# A minibinder for a pyridoxamine 5'-phosphate oxidase domain protein

The target is a pyridoxamine 5'-phosphate oxidase N-terminal domain-containing protein. Its binding site spans helices, strands and adjoining loops.

Target sequence: MIDFSKFLKENLNGIFTTVENGKPKSRAFQFLFSDGKKVYFCTENNKAVYKQIKENPNVSFCTHKTDFSYVLSISGKATFVNDINLKTRALNEYPMLKEIFKTSDNPVFELFYVDVEEVDTFDFVNGSKKEKI

Starting minibinder, 72 residues: MKDISFEEFVSRLKEFAAQNPDVKVREGKDKDGIPVVYIDLKNGQKLKYSKKEKNFARLLQAVKFYVAGLND

The two are predicted to dock like this:
Amino acid sequence: MIDFSKFLKENLNGIFTTVENGKPKSRAFQFLFSDGKKVYFCTENNKAVYKQIKENPNVSFCTHKTDFSYVLSISGKATFVNDINLKTRALNEYPMLKEIFKTSDNPVFELFYVDVEEVDTFDFVNGSKKEKI
Amino acid sequence: MKDISFEEFVSRLKEFAAQNPDVKVREGKDKDGIPVVYIDLKNGQKLKYSKKEKNFARLLQAVKFYVAGLND
């Protein structure tokens, strides 16, 4: 079993990919936290990524060690949640988000999770591996 | 990730801003005299971080990633 939660905690920043009209769109994104099943991110509801997830929930997130010695991707379906406690947690754990949103009830602040369906890894010793969940 | 000082954080932010017209960086102090840095972004966001903040290396990376996504 691939422990993607530990790897994501250690490699927060990566590339988040969505679908728009059948085509992939990618941008820089930051992992927030995971409960081992759901992987949480946030966005602003005036961003293209918000609209794209609303229209097609299929997403992926790819991150890696700085030297690319290990690469991990998760993919699955995104669901927005209105959970003030989780939004507050995000602002408490991430000073950058605190400055962007100021308060956890900011109407622009959108929290979502990915239900992980597949984990892909690569490293120089073992090559590519895939695990469906 | 090896952490960095507030002074190095500010220095690297200024280097980043020099190459990114979407980012303005200014130094100051809060009401208690604690050094602060202000970051003004083209989307109207105004960020403030004080020397009392923790994990400046991660914060720098987070700011750069947010700026990279401003055109989304």
């Amino acid at each position: 079993m691939i422990d993607f939660s530990k790897f994501l905690k250690e490699n927060l920043n990566g590339i988040f990919t969505t679908v728009e009209n059948g085509k992939p769109k990618s941008r820089a994104f930051q992992f927030l936290f995971s409960d081992g099943k759901k992987v949480y991110f946030c966005t602003e509801n005036n961003k293209a990524v918000y609209k794209q997830i609303k229209e097609n929930p299929n997403v992926s997130f790819c991150t890696h060690k700085t030297d690319f010695s290990y690469v991990l991707s998760i993919s699955g379906k995104a669901t927005f949640v209105n959970d003030i406690n989780l939004k507050t947690r995000a602002l408490n754990e991430y000073p950058m988000l605190k400055e962007i949103f100021k308060t956890s009830d900011n109407p622009v602040f959108e929290l979502f999770y990915v239900d992980v369906e597949e984990v892909d890894t690569f490293d120089f010793v073992n090559g590519s591996k895939k695990e469906k969940i | 990730m090896k952490d960095i000082s507030f002074e190095e954080f500010v220095s690297r932010l200024k280097e980043f801003a020099a190459q990114n017209p979407d980012v303005k960086v200014r130094e100051g102090k809060d009401k208690d005299g604690i050094p602060v840095v202000y970051i003004d972004l083209k989307n109207g966001q105004k960020l403030k971080y004080s020397k009392k903040e923790k994990n400046f290396a991660r914060l720098l990376q987070a700011v750069k990633f947010y700026v990279a996504g401003l055109n989304d």

One side of the target site is a helical patch of Pro95, Met96, Glu99 and Ile100. The other includes Asn13, Arg27, Ala28, Phe29 and Glu44 on strands, and Lys47 in a loop. The binder lays its third strand along the patch, and its second helix reaches both sides.

All structures and outcomes here are computed predictions, with no experimental check. Each variant is built on the parent, meaning the best design so far, and compared with it.

## The third strand and the helical patch

As a variant of the parent, tyrosine 49 to glutamate, in the third strand, is a weaker predicted binder. Tyr49 rests against target Pro95, Met96 and Glu99, whereas with Glu49 the binder cannot be placed reliably. Removing the ring and putting a negative charge near target Glu99 probably both hurt.

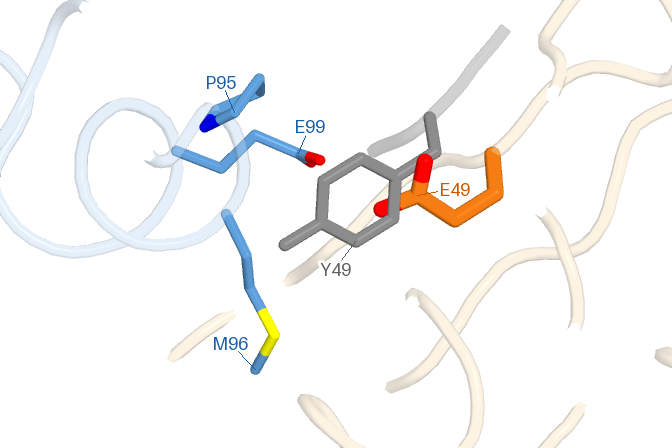
Tyrosine 49 (gray) to glutamate (orange), with target Pro95, Met96 and Glu99 in blue. The close-ups each come from a single predicted structure, whose polar contacts are dashed; only those that persist from model to model count as bonds in the text.

Applied to the parent, tyrosine 49 to phenylalanine strongly favors predicted binding. The ring touches the same three target residues, so the contacts do not explain the gain. The patch may prefer a ring without a hydroxyl, which is costly to bury. This variant becomes the parent.

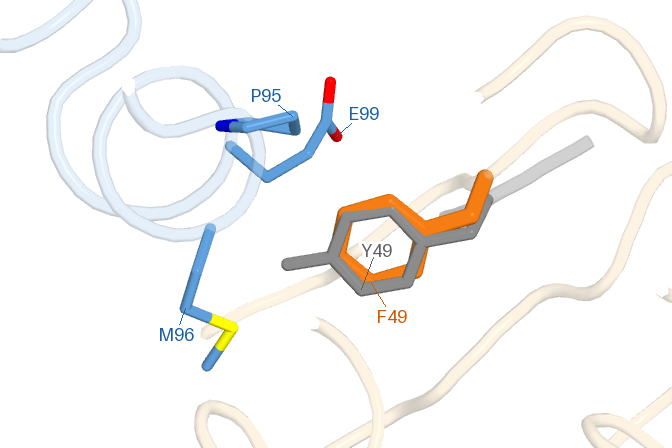
Tyrosine 49 to phenylalanine, beside target Pro95, Met96 and Glu99.

## The second helix around target Glu44

Judged against the parent, the variant with phenylalanine 65 to threonine, tyrosine 66 to phenylalanine and aspartate 72 to phenylalanine has a looser predicted hold. Thr65 hydrogen-bonds to target Asn13, but Phe66 lacks the hydroxyl that bonds to target Glu44. At the binder's tail, Phe72 leans on target Arg27, replacing a salt bridge to it and hydrogen bonds to the target backbone at Ala48 and Val49. The polar losses may outweigh the gains, though no single mutation can be blamed.

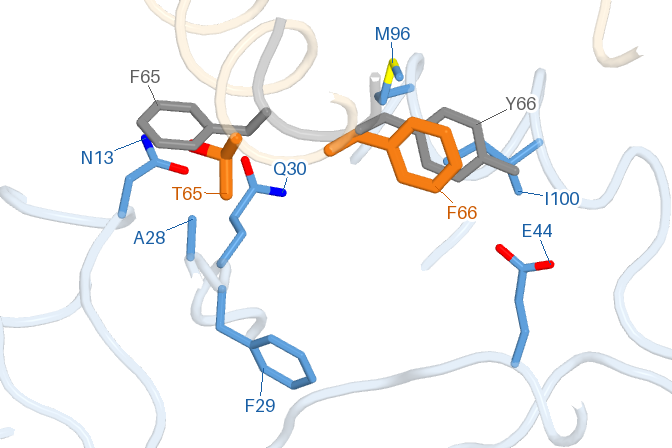
Phenylalanine 65 to threonine and tyrosine 66 to phenylalanine, with target Asn13, Ala28, Phe29, Glu44, Met96 and Ile100.

Combining arginine 58 to lysine, tyrosine 66 to phenylalanine and valine 67 to isoleucine gives a far weaker predicted binder than the parent. Lys58 keeps the contact with target Leu12 and adds Tyr94, while position 67 has no lasting target contact in either form. The bond to target Glu44 disappears again, making it a plausible shared cause.

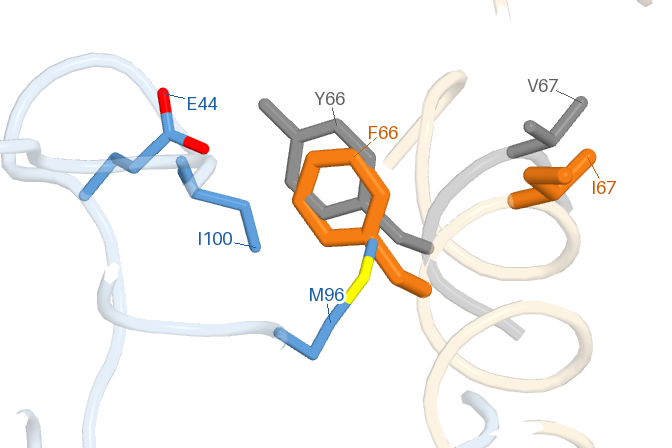
Tyrosine 66 to phenylalanine and valine 67 to isoleucine, with target Glu44, Met96 and Ile100.

On its own, tyrosine 66 to valine strongly disfavors predicted binding. Valine still touches target Met96 but reaches neither Glu44 nor Ile100, and binder Asp72 loses its salt bridge. Tyrosine seems to do two jobs here, covering nonpolar side chains with its ring and meeting a carboxylate with its hydroxyl.

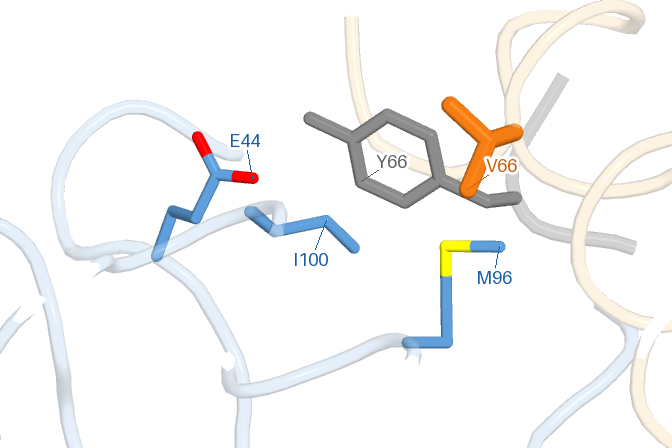
Tyrosine 66 to valine, with target Glu44, Met96 and Ile100.

## Beside target Ile100 and Met96

With glutamine 45 to lysine, in the third strand, the modelled hold is firmer than the parent's. Both side chains lie against target Ile100, but lysine also donates a hydrogen bond to its backbone, which may secure this end of the strand. Binder Phe65 also gains contact with target Phe29. Lys45 is carried forward.

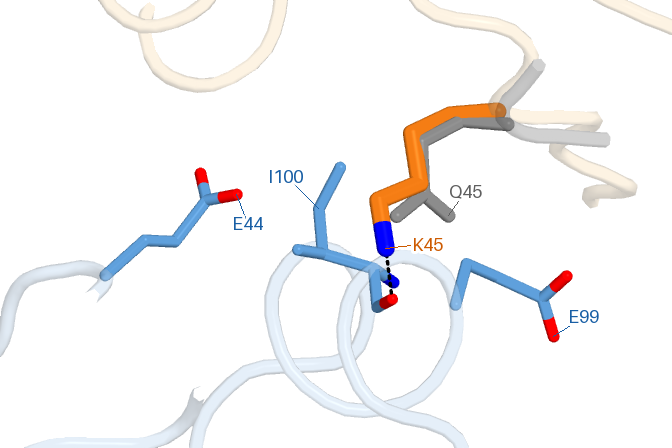
Glutamine 45 to lysine, with target Glu44, Glu99 and Ile100.

As a variant of this new parent, alanine 62 to methionine, in the second helix, is predicted to bind more weakly. Alanine touches only target Met96. Methionine reaches target Gln30 and Tyr94 as well, but binder Phe65 loses target Phe29. The longer side chain may wedge the helix away from the surface.

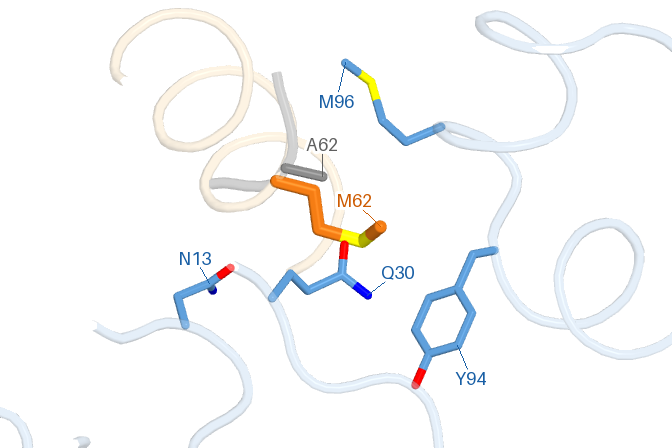
Alanine 62 to methionine, with target Asn13, Gln30, Tyr94 and Met96.

## The helix end and the strand's nonpolar face

Applied together, phenylalanine 65 to valine, glycine 69 to asparagine and aspartate 72 to leucine favor predicted binding. The smaller Val65 gives up target Gly14 but keeps Asn13, Ala28 and Phe29. Asn69 adds a hydrogen bond to the backbone of target Ala28 and retains its main-chain bond to target Lys47, which binder Leu70 now bonds to as well. Leu72 trades aspartate's polar bonds for packing against target Arg27. The new bonds may anchor the helix end, but the credit cannot be divided. All three mutations enter the parent.

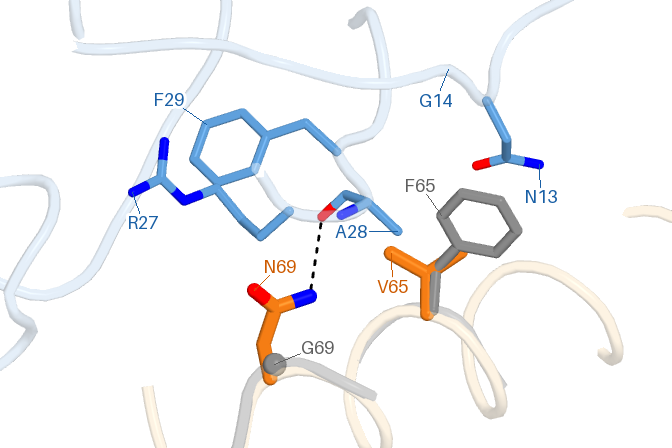
Phenylalanine 65 to valine and glycine 69 to asparagine, with target Asn13, Gly14, Arg27, Ala28 and Phe29.

Against that parent, leucine 47 to arginine with valine 63 to leucine and leucine 72 to phenylalanine gives a far looser predicted hold. In the parent, Leu47 sits among target Met96, Glu99 and Ile100, Val63 touches target Met96, and Leu72 meets target Arg27. The variant has no dependable bound arrangement. Forcing a charge into Leu47's largely nonpolar setting is a likely cause, though it is not tested alone.

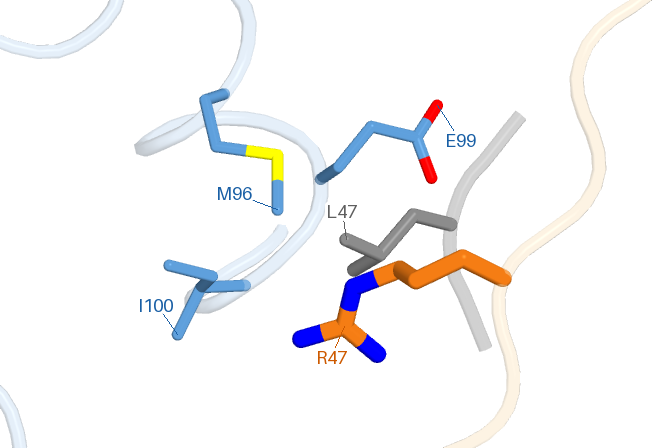
Leucine 47 to arginine, with target Met96, Glu99 and Ile100.

The asparagine 69 to tyrosine variant is a far weaker predicted binder. The ring lies against target Arg27, Phe29 and Lys47, and the main-chain bond to Lys47 survives, but the bond to target Ala28 is lost. A compact polar group appears to suit the helix end better than added bulk.

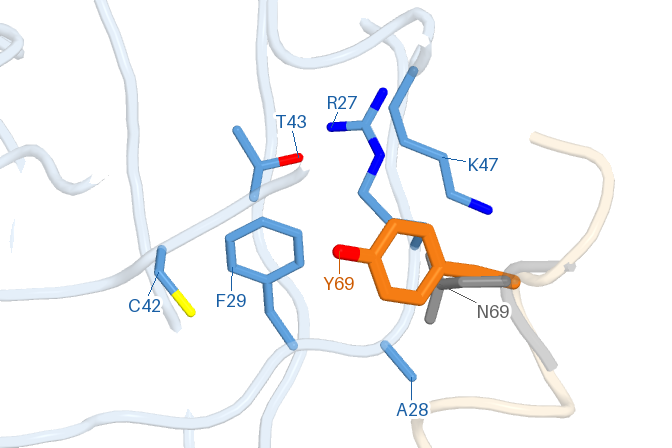
Asparagine 69 to tyrosine, with target Arg27, Ala28, Phe29 and Lys47.

In the strand, phenylalanine 49 to isoleucine strongly disfavors predicted binding. Where the ring covers target Pro95, Met96 and Glu99, isoleucine only grazes Glu99, and binder Lys46 loses its backbone bond to target Lys102. Being nonpolar is apparently not enough without the ring's reach and flat shape.

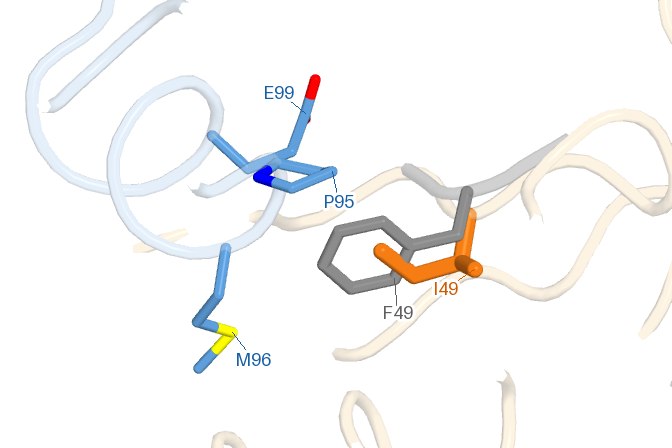
Phenylalanine 49 to isoleucine, with target Pro95, Met96 and Glu99.

## Around target Pro95 and the binder's tail

With leucine 59 to isoleucine, in the second helix, the predicted hold is neither firmer nor looser. Contact shifts from target Met96 to Pro95, seemingly an even exchange of nonpolar neighbors. The parent keeps Leu59.

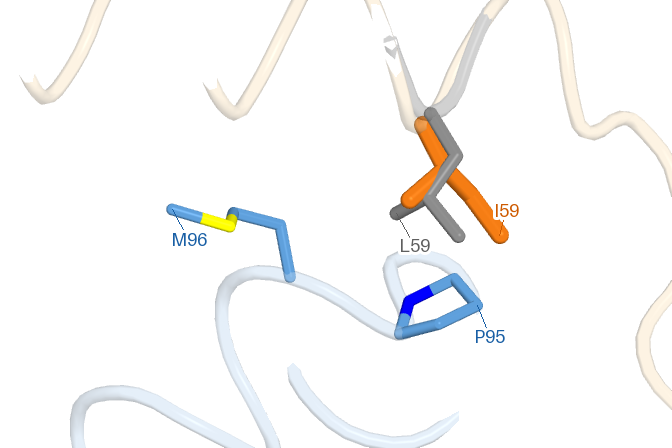
Leucine 59 to isoleucine, with target Pro95 and Met96.

The variant carrying leucine 47 to phenylalanine, lysine 48 to valine and arginine 58 to tyrosine is a far weaker predicted binder. Phe47 keeps leucine's partners, and Val48 keeps the backbone bond to target Glu99. Tyr58 leaves target Leu12 for Tyr94, Pro95 and Met96, bonding to the Met96 backbone. Meanwhile binder Lys45 stops packing against target Ile100, Lys46 loses its bond to target Lys102, and Phe49 loses target Pro95. The added rings may displace the strand.

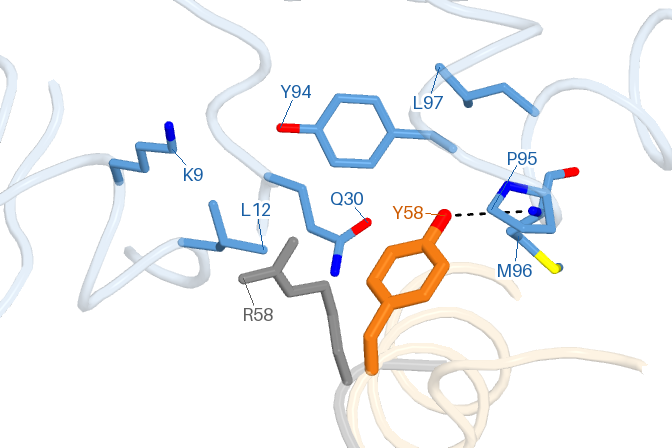
Arginine 58 to tyrosine, with target Leu12, Tyr94, Pro95 and Met96.

Applied to the parent, lysine 2 to glutamate, valine 67 to isoleucine and leucine 72 to glutamine together disfavor predicted binding. Positions 2 and 67 have no persistent target contact before or after. Gln72 exchanges packing against target Arg27 for a main-chain bond with target Ala48. These contacts offer no clear explanation.

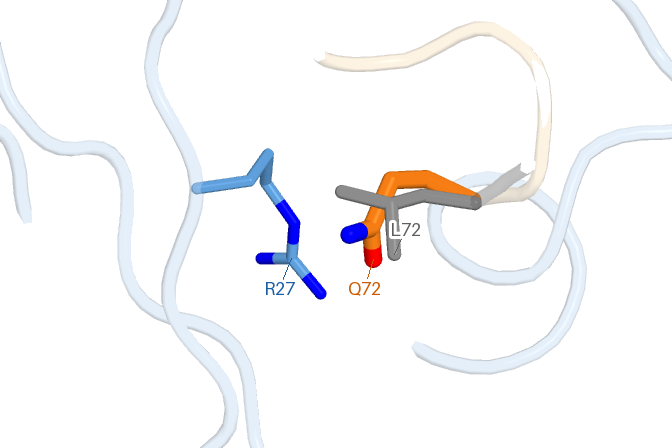
Leucine 72 to glutamine, with target Arg27.

With leucine 72 to glutamine alone, the computed hold is about as firm as the parent's. Glutamine only brushes target Arg27, Lys47 and Ala48, so leucine's packing seems dispensable. The preceding loss therefore probably involves Glu2, Ile67 or the combination of mutations. Leu72 stays.

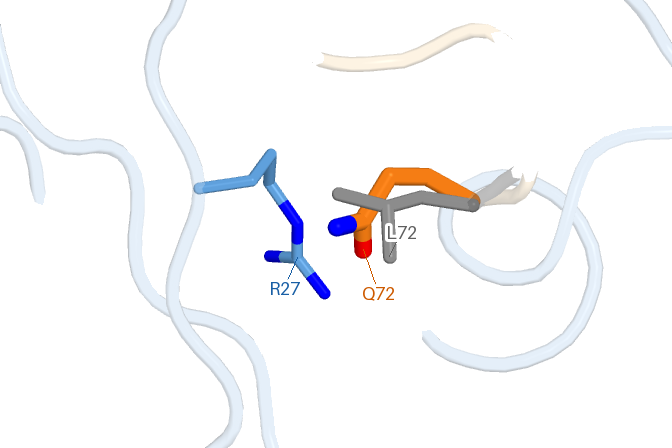
Leucine 72 to glutamine, shown beside target Arg27.

As a variant of the parent, glutamate 53 to phenylalanine, in the loop after the third strand, is a weaker predicted binder. Both residues touch target Pro95, leaving the difference unexplained by contacts. This loop may be better served by a side chain comfortable in water.

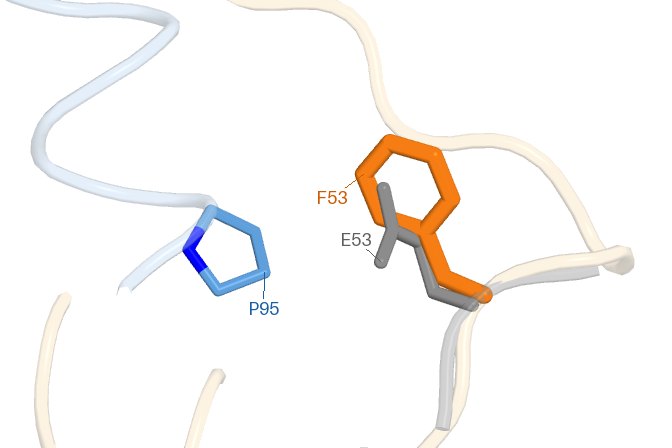
Glutamate 53 to phenylalanine, with target Pro95.

By itself, arginine 58 to tyrosine disfavors predicted binding. Tyrosine keeps target Leu12 and adds Tyr94, but binder Val65 loses target Phe29, suggesting that the ring shifts the helix. The loss is smaller than when Phe47 and Val48 accompany it, so one or both of those probably add harm.

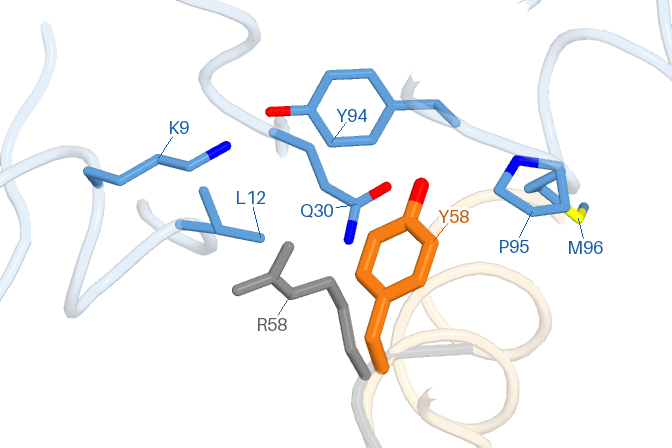
Arginine 58 to tyrosine, with target Lys9, Leu12, Gln30 and Tyr94.

## The interface as a whole

The best design carries glutamine 45 to lysine, tyrosine 49 to phenylalanine, phenylalanine 65 to valine, glycine 69 to asparagine and aspartate 72 to leucine. It is predicted to bind far better than the start, with a confidently modelled interface.

Best design: MKDISFEEFVSRLKEFAAQNPDVKVREGKDKDGIPVVYIDLKNGKKLKFSKKEKNFARLLQAVKVYVANLNL

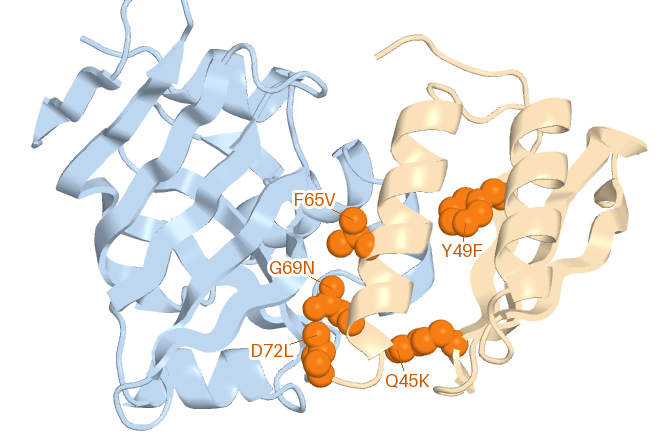
The whole complex, with the target pale blue, the binder pale orange and side chains that differ from the start as orange spheres.

The predictions favor a binder that covers the target's helical patch with well-fitted nonpolar groups: phenylalanine at 49, leucine at 47, leucine or isoleucine at 59, and a small alanine at 62. Around these they favor hydrogen bonds from Lys45 to the target's Ile100 backbone, from Tyr66 to target Glu44 and from Asn69 to the target's Ala28 backbone, alongside main-chain bonds from binder positions 46, 48, 69 and 70. Valine serves at 65 in this setting, and 72 accepts leucine or glutamine.

They argue against glutamate, isoleucine or a ring hydroxyl at binder position 49, against replacing Tyr66, and probably against a charge at 47. They also discourage methionine at 62 and aromatic rings at 53, 58 or 69, even where the new side chain touches more of the target.